The target is antibiotic biosynthesis monooxygenase from Mycobacterium.

Target sequence: MPVTVLLELKFKPDEVSAARELMGRTLEVTRAFEGNLQTDVLVDEDDEAHWIIYEVWDSVEHDEAYRAFRAGEGKVTQLPPLLAAPPVKTRYVTSDI

Starting minibinder sequence: SRRYRVRVLSNLLAIFAGIFDRIEAAGNFTDAEVARIVLLFRANLDANIERVGATPGEWERFLGLFEELKEDALRKLRAQQ

Folding the sequences together gives this model.
């Protein structure tokens, strides 16, 4: 059963250009990863440093395998220095309403 | 069904093509980064071929299409260098 993940990223205002370059590289790995059905970058219209990474995964297990990859071998060590706040990840199932 | 399997595998190749379009547009991916992405996507494709129960003919078809798409993309990236 597919799941949707929203990853909220709040960048330091003076790091937005670096964030765009880093995430442009990072997310192509995400898009290639087994089980990723979609990955979009949504940028807050009123704050270019505030992003939501919209992700659809084929299952909870695929999402969890991807997160395990990012916690280990695939860690993006360049990301934390660009952030003004810790990332916030939330996961959802699609309702049948 | 055959239509479902073909749809799944065709959508996957479209995702791969999109990845390479963005890599080409960016112009600053290293050879190592590109190789990593190709390997990840090949593993992704193999897993999906198995998961949907692709027939041997479908396996050969979609792996062939992947190889053609990959070779074309790599040729375009080399031309940027």
């Amino acid at each position: 059963m597919p799941v949707t993940v929203l990853l909220e990223l709040k960048f330091k205002p003076d790091e937005v250009s670096a964030a765009r370059e880093l995430m442009g590289r990072t997310l192509e790995v995400t898009r290639a990863f087994e089980g990723n059905l979609q990955t979009d970058v949504l940028v807050d219209e009123d704050d270019e440093a505030h992003w939501i990474i919209y992700e659809v995964w084929d299952s909870v297990e695929h999402d969890e395998a991807y997160r395990a990859f990012r916690a280990g071998e695939g860690k993006v060590t360049q990301l934390p220095p660009l952030l003004a706040a810790p990332p916030v990840k939330t996961r959802y199932v699609t309702s049948d309403i | 069904s055959r239509r479902y399997r073909v749809r799944v595998l065709s959508n996957l190749l479209a995702i791969f093509a999109g990845i390479f379009d963005r890599i080409e547009a960016a112009g600053n991916f290293t050879d190592a980064e590109v190789a990593r992405i190709v390997l990840l996507f090949r593993a992704n494709l193999d897993a999906n071929i198995e998961r949907v129960g692709a027939t041997p003919g479908e396996w050969e078809r979609f792996l062939g299409l992947f190889e053609e798409l990959k070779e074309d993309a790599l040729r375009k990236l080399r031309a940027q260098q």

All structures and outcomes below are computed predictions, and none has been confirmed by experiment.

## Trial 1: I19N/N44K

Problem: Binder Ile19, in helix 1, lies against target Glu28, Arg31 and Ala32. Binder Asn44, in helix 2, hydrogen-bonds to the backbone of target Ala32 and Phe33 and touches Glu34. What does I19N/N44K do?

Solution: Predicted binding is far weaker, so the starting design remains the current lead. The variant cannot be placed reliably on the target. Losing a nonpolar contact and disturbing backbone hydrogen bonds could both hurt, but their effects cannot be separated here.

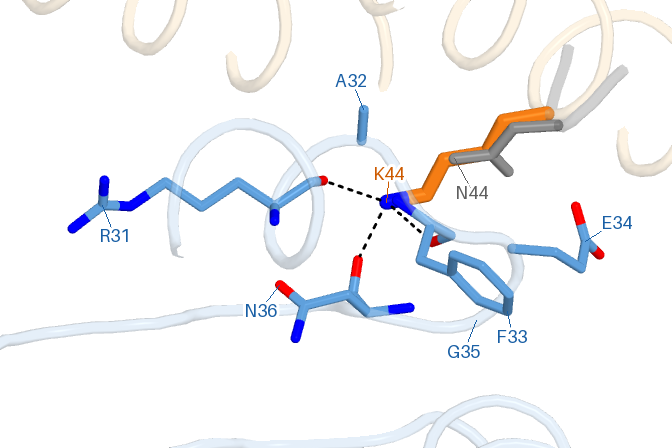
N44K beside target Arg31 through Asn36, with the old side chain gray, the new one orange and target residues blue. The close-ups each come from a single predicted structure, whose polar contacts are dashed; the description keeps to bonds found in a majority of the models.

## Trial 2: E33M/N44I

Problem: Binder Glu33, in helix 2, forms a salt bridge with target Arg25, while binder Asn44 bonds to the target backbone. How does E33M/N44I, which makes both nonpolar, fare?

Solution: It gives much weaker predicted binding, and no dependable pose emerges. Methionine cannot form the salt bridge, and the isoleucine side chain cannot donate hydrogen bonds, so either loss may contribute.

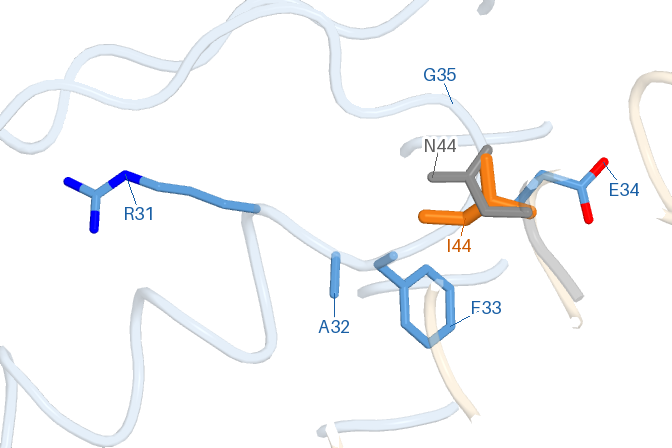
N44I, overlaid on the earlier design's pose, near target Arg31 through Gly35.

## Trial 3: F41M

Problem: Binder Phe41, in helix 2, rests against target Ala32. What follows when F41M trades its ring for a flexible chain?

Solution: Predicted binding is far stronger, and this variant becomes the current lead. Met41 only grazes target Ala32, and binder Asn44 loses its hydrogen bond to target Phe33. These contacts do not explain the gain, though a slimmer side chain may let the helix settle more comfortably.

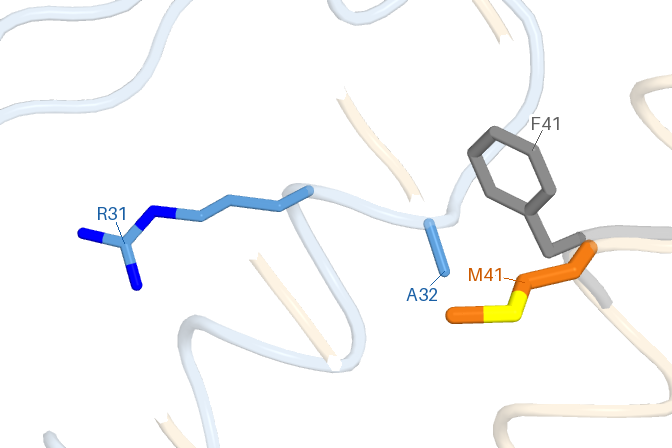
F41M beside target Arg31 and Ala32.

## Trial 4: F29V

Problem: Binder Phe29, in the loop between helices 1 and 2, contacts target Arg25 and Glu28. What is the effect of F29V?

Solution: The replacement greatly weakens predicted binding. Val29 keeps target Arg25 but loses Glu28, while binder Asn28 gains contact with that arginine. Valine is probably too short to cover both target side chains as the ring does.

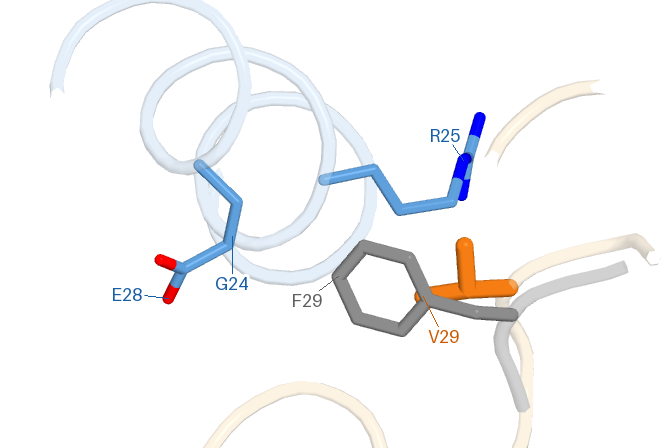
F29V with target Gly24, Arg25 and Glu28.

## Trial 5: R22K/N28W

Problem: Binder Arg22, in helix 1, lies against target Glu28 and Arg31, forming a salt bridge with the first despite the like charge of the second. In the binder's loop, Asn28 now just brushes target Arg25. How does R22K/N28W compare?

Solution: Predicted binding is weaker. Trp28 contacts target Gly24 and Arg25, while Lys22 keeps both neighbours but loses the salt bridge. Retaining the repulsion without that pairing is a plausible cost, although the bulky tryptophan may share the blame.

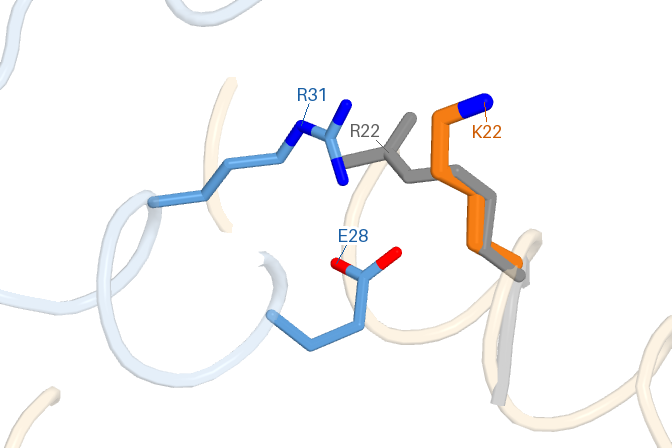
R22K beside target Glu28 and Arg31.

## Trial 6: R22K/E33K

Problem: Binder Arg22 and Glu33 form salt bridges with target Glu28 and Arg25, respectively. What happens when R22K/E33K puts lysine at both?

Solution: Binding is predicted to be far weaker, and the binder's placement becomes uncertain. Lys33 would face the positive charge of target Arg25, and Lys22 lacks its bridge in trial 5, so both pairings are probably lost.

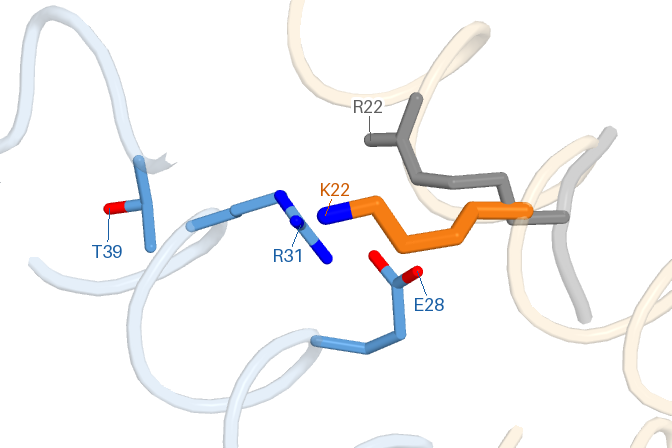
R22K, overlaid on the earlier design's pose, with target Glu28, Arg31 and Thr39.

## Trial 7: L40A

Problem: In the current lead, Leu40 of helix 2 sits against target Val29, Ala32 and Phe33. What comes of L40A, which substitutes a small, helix-friendly residue?

Solution: Predicted binding weakens sharply. Ala40 reaches only target Ala32, suggesting that leucine's length is needed to cover this hydrophobic patch and shield it from water.

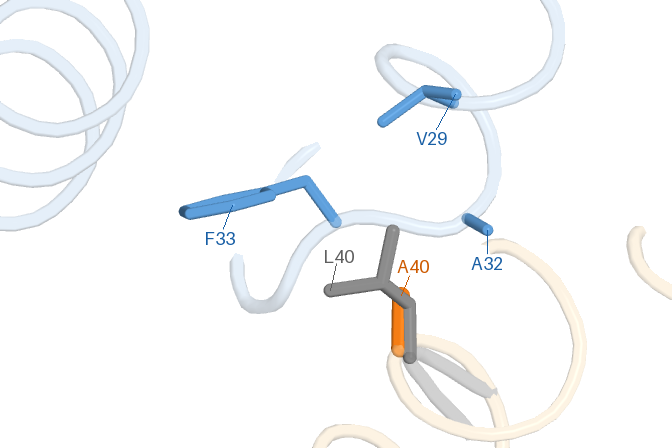
L40A with target Val29, Ala32 and Phe33.

## Trial 8: I19D/R22H

Problem: Binder Ile19 and Arg22 both touch target Glu28 and Arg31, and Arg22 supplies a salt bridge. How does I19D/R22H affect this face of helix 1?

Solution: The pair leaves predicted binding much weaker, with no trustworthy pose to inspect. Aspartate would put negative charge near target Glu28, and histidine, shorter and mostly neutral, is unlikely to preserve the bridge. Either could be responsible.

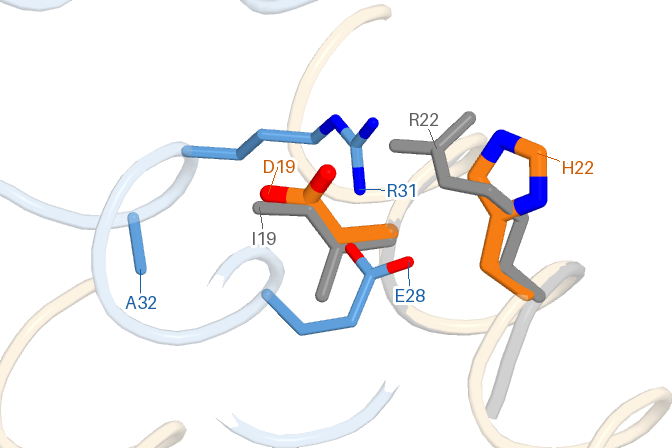
I19D/R22H, overlaid on the earlier design's pose, near target Glu28, Arg31 and Ala32.

## Trial 9: A47S

Problem: Binder Ala47, in helix 2, touches Glu34 in a target loop. What does adding a hydroxyl through A47S do?

Solution: Predicted binding is about the same, and the replacement is not kept. Ser47 retains the contact and adds a hydrogen bond to target Glu34. That bond may merely replace ones that both groups would otherwise make with water.

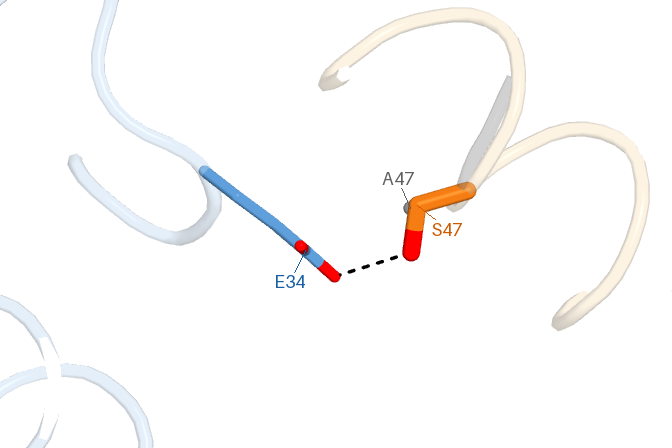
A47S beside target Glu34.

## Trial 10: L39R

Problem: Binder Leu39, in helix 2, has no consistent contact with the target. How does introducing a charge with L39R play out?

Solution: There is little change in predicted binding, so the current lead stands. Arg39 finds no lasting partner on the target either, which probably explains the tolerance.

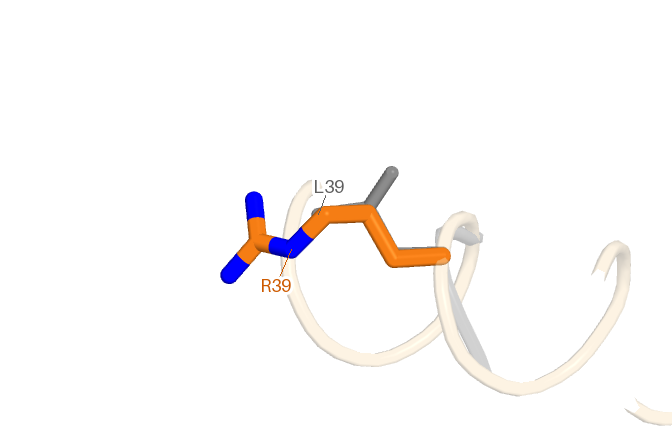
L39R, with no target residue near enough to draw.

## Trial 11: I15K/R36L

Problem: Binder Ile15, in helix 1, skims target Arg31, Asn36 and Leu37. Binder Arg36, in helix 2, now only grazes target Phe69, Glu73 and Gly74. What results from I15K/R36L?

Solution: Predicted binding is stronger, and both replacements join F41M in the current lead. Lys15 lies against target Arg31 and hydrogen-bonds to its backbone, as well as to the backbone and side chain of target Asn36. Leu36 meets target Val29 and Phe69. Binder Asn28 gains contact with target Arg25, while binder Arg22 no longer packs against target Arg31. Each new residue seems to match its surroundings, one polar and one hydrophobic, but neither can be credited alone.

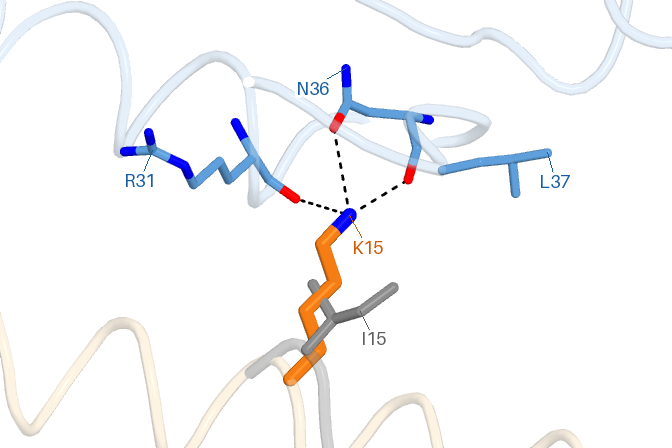
I15K with target Arg31, Asn36 and Leu37.

## Trial 12: F29E/L40P

Problem: Binder Phe29 spans target Arg25 and Glu28, and binder Leu40 now contacts target Ala32 and Phe33. How does F29E/L40P fare?

Solution: Far weaker binding is predicted. Glu29 touches only target Arg25. Pro40 keeps leucine's partners, but binder Leu36 loses target Val29 and Phe69, and binder Asn28 loses target Arg25. Proline may distort helix 2, and removing the ring may cost what it does in trial 4.

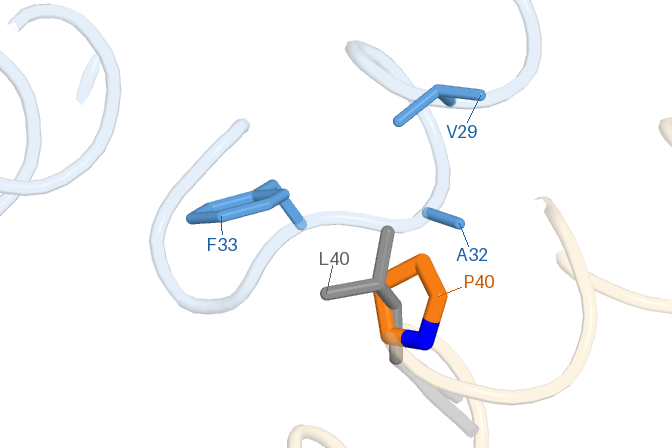
L40P near target Val29, Ala32 and Phe33.

## Trial 13: N28V/L40F

Problem: Binder Asn28 rests on target Arg25, and binder Leu40 on target Ala32 and Phe33. What does N28V/L40F change?

Solution: Predicted binding comes out weaker. Val28 hardly reaches target Arg25. Phe40 adds target Val29 and Phe69 to its contacts, but binder Leu36 loses those same residues. The ring may simply displace its neighbour, although the loop replacement could also matter.

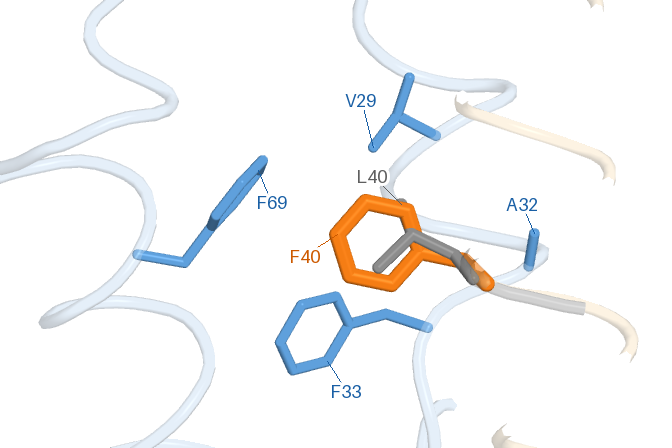
L40F with target Val29, Ala32, Phe33 and Phe69.

## Trial 14: A35E/A43K

Problem: Binder Ala35 and Ala43, both in helix 2, make no persistent target contact. What happens when A35E/A43K gives them opposite charges?

Solution: Predicted binding holds roughly level, and the pair is not carried forward. Neither new side chain engages the target steadily, so both charges probably remain in water.

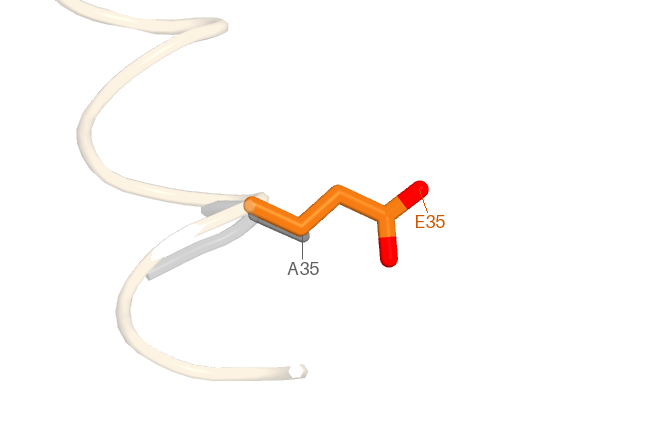
A35E, with no target residue within drawing range.

## Trial 15: I37Y

Problem: Binder Ile37, in helix 2, contacts target Glu28 and Val29. What is the effect of the larger side chain in I37Y?

Solution: It makes predicted binding much weaker. Tyr37 keeps both contacts and hydrogen-bonds to the backbone of target Arg25, while binder Asn28 trades packing for hydrogen bonds with that arginine. However, binder Phe29 loses target Glu28, and binder Leu36 loses target Val29. Tyrosine's bulk appears to disrupt more than the new bonds repay.

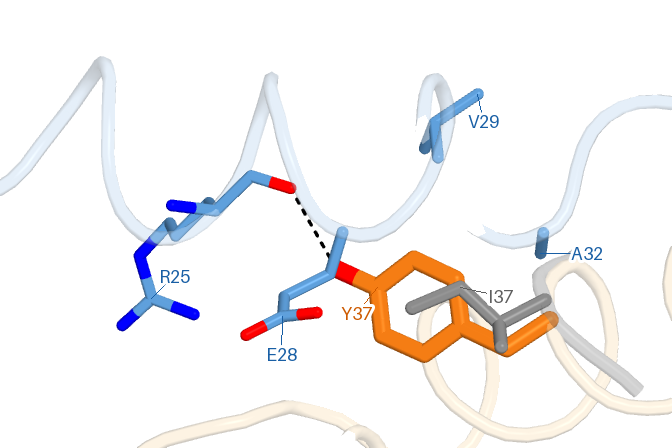
I37Y with target Arg25, Glu28, Val29 and Ala32.

## Trial 16: I19W/I37Y

Problem: Binder Ile19 touches target Glu28, Arg31 and Ala32, and binder Ile37 touches target Glu28 and Val29. How does I19W/I37Y, making both aromatic, compare?

Solution: Predicted binding is far weaker, and the complex has no reliable arrangement. Crowding is a likely cause, but I37Y is already costly alone, so tryptophan's share is unknown.

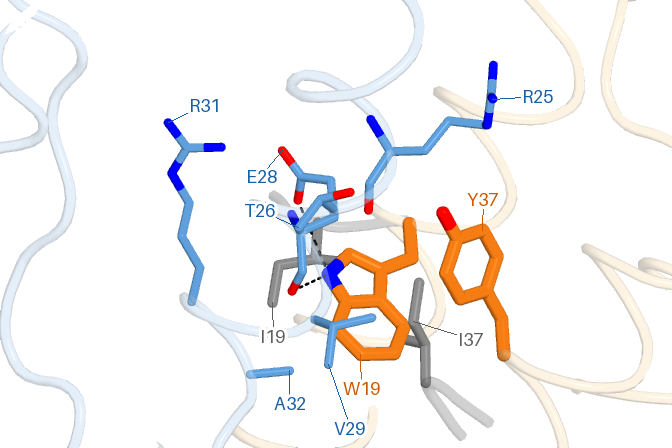
I19W/I37Y near target Arg25, Glu28, Val29, Arg31 and Ala32.

## Trial 17: S10R/L65R

Problem: Binder Ser10, in helix 1, and Leu65, in helix 3, lack regular target contacts. What follows from adding two positive charges with S10R/L65R?

Solution: Predicted binding is essentially unchanged, and the current lead stays. Neither arginine forms a stable target contact, probably because both lie outside the binding face.

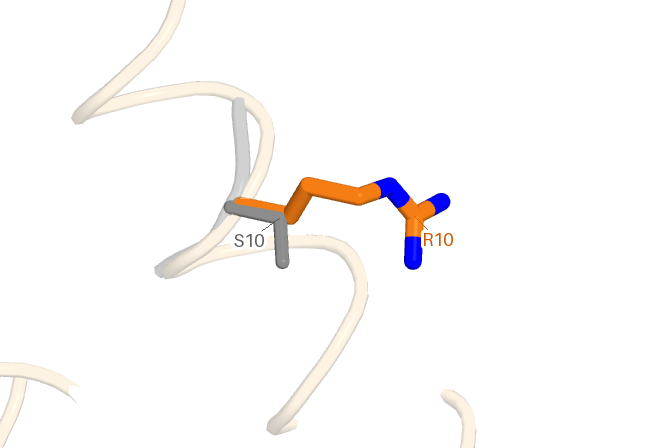
S10R, with no target residue close enough to show.

## Trial 18: N44G

Problem: Binder Asn44 hydrogen-bonds to the backbone of target Ala32 and lies against target Glu34. What does removing its side chain with N44G do?

Solution: Predicted binding is weaker. Gly44 loses the hydrogen bond and only brushes target Glu34. This suggests that asparagine helps anchor the binder here, though glycine may also loosen helix 2.

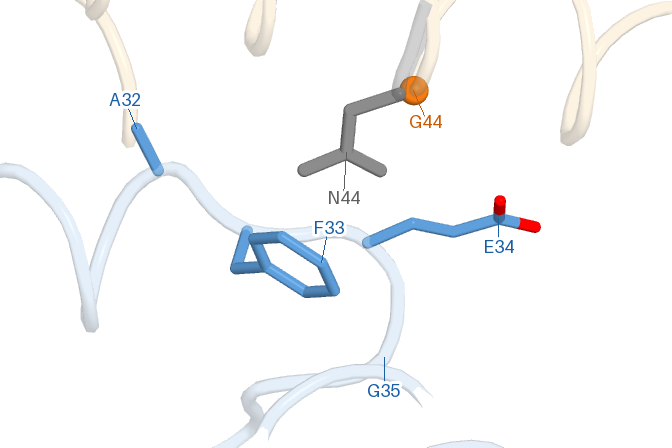
N44G beside target Ala32 through Gly35.

## What the predictions favor

The best design of the series carries I15K/R36L/F41M. Its interface is modelled with confidence, and its predicted binding is far stronger than that of the start.

Final sequence: SRRYRVRVLSNLLAKFAGIFDRIEAAGNFTDAEVALIVLLMRANLDANIERVGATPGEWERFLGLFEELKEDALRKLRAQQ

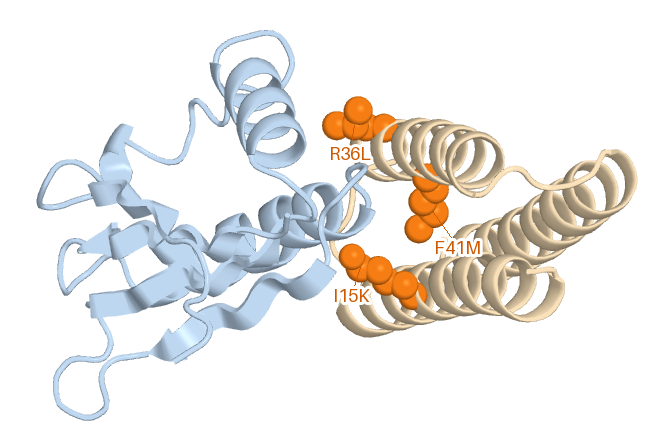
The whole final complex, with the target pale blue, the binder pale orange and side chains that differ from the start as orange spheres.

The predictions favor medium-sized nonpolar side chains against the target's helical surface around Glu28, Val29, Ala32 and Phe69, and against neighbouring Phe33. The binder supplies Ile19, Leu36, Ile37 and Leu40, with methionine preferred to phenylalanine at 41. Binder Phe29 adds a ring broad enough to span target Arg25 and Glu28.

Around this patch, they favor matched polar partners: binder Arg22 with target Glu28, binder Glu33 with target Arg25, and binder Lys15 and Asn44 donating hydrogen bonds to the target backbone. Support for binder positions 15, 19, 22, 33 and 36 comes only from paired replacements, so it is less certain.

On the binder, the predictions argue against shrinking 29, 40 or 44 and against tyrosine at 37. Paired trials also caution against polar or very large residues at 19, proline or phenylalanine at 40, and giving up either salt bridge. Serine at 47 and the charges tried at 10, 35, 39, 43 and 65 are tolerated but bring no predicted gain.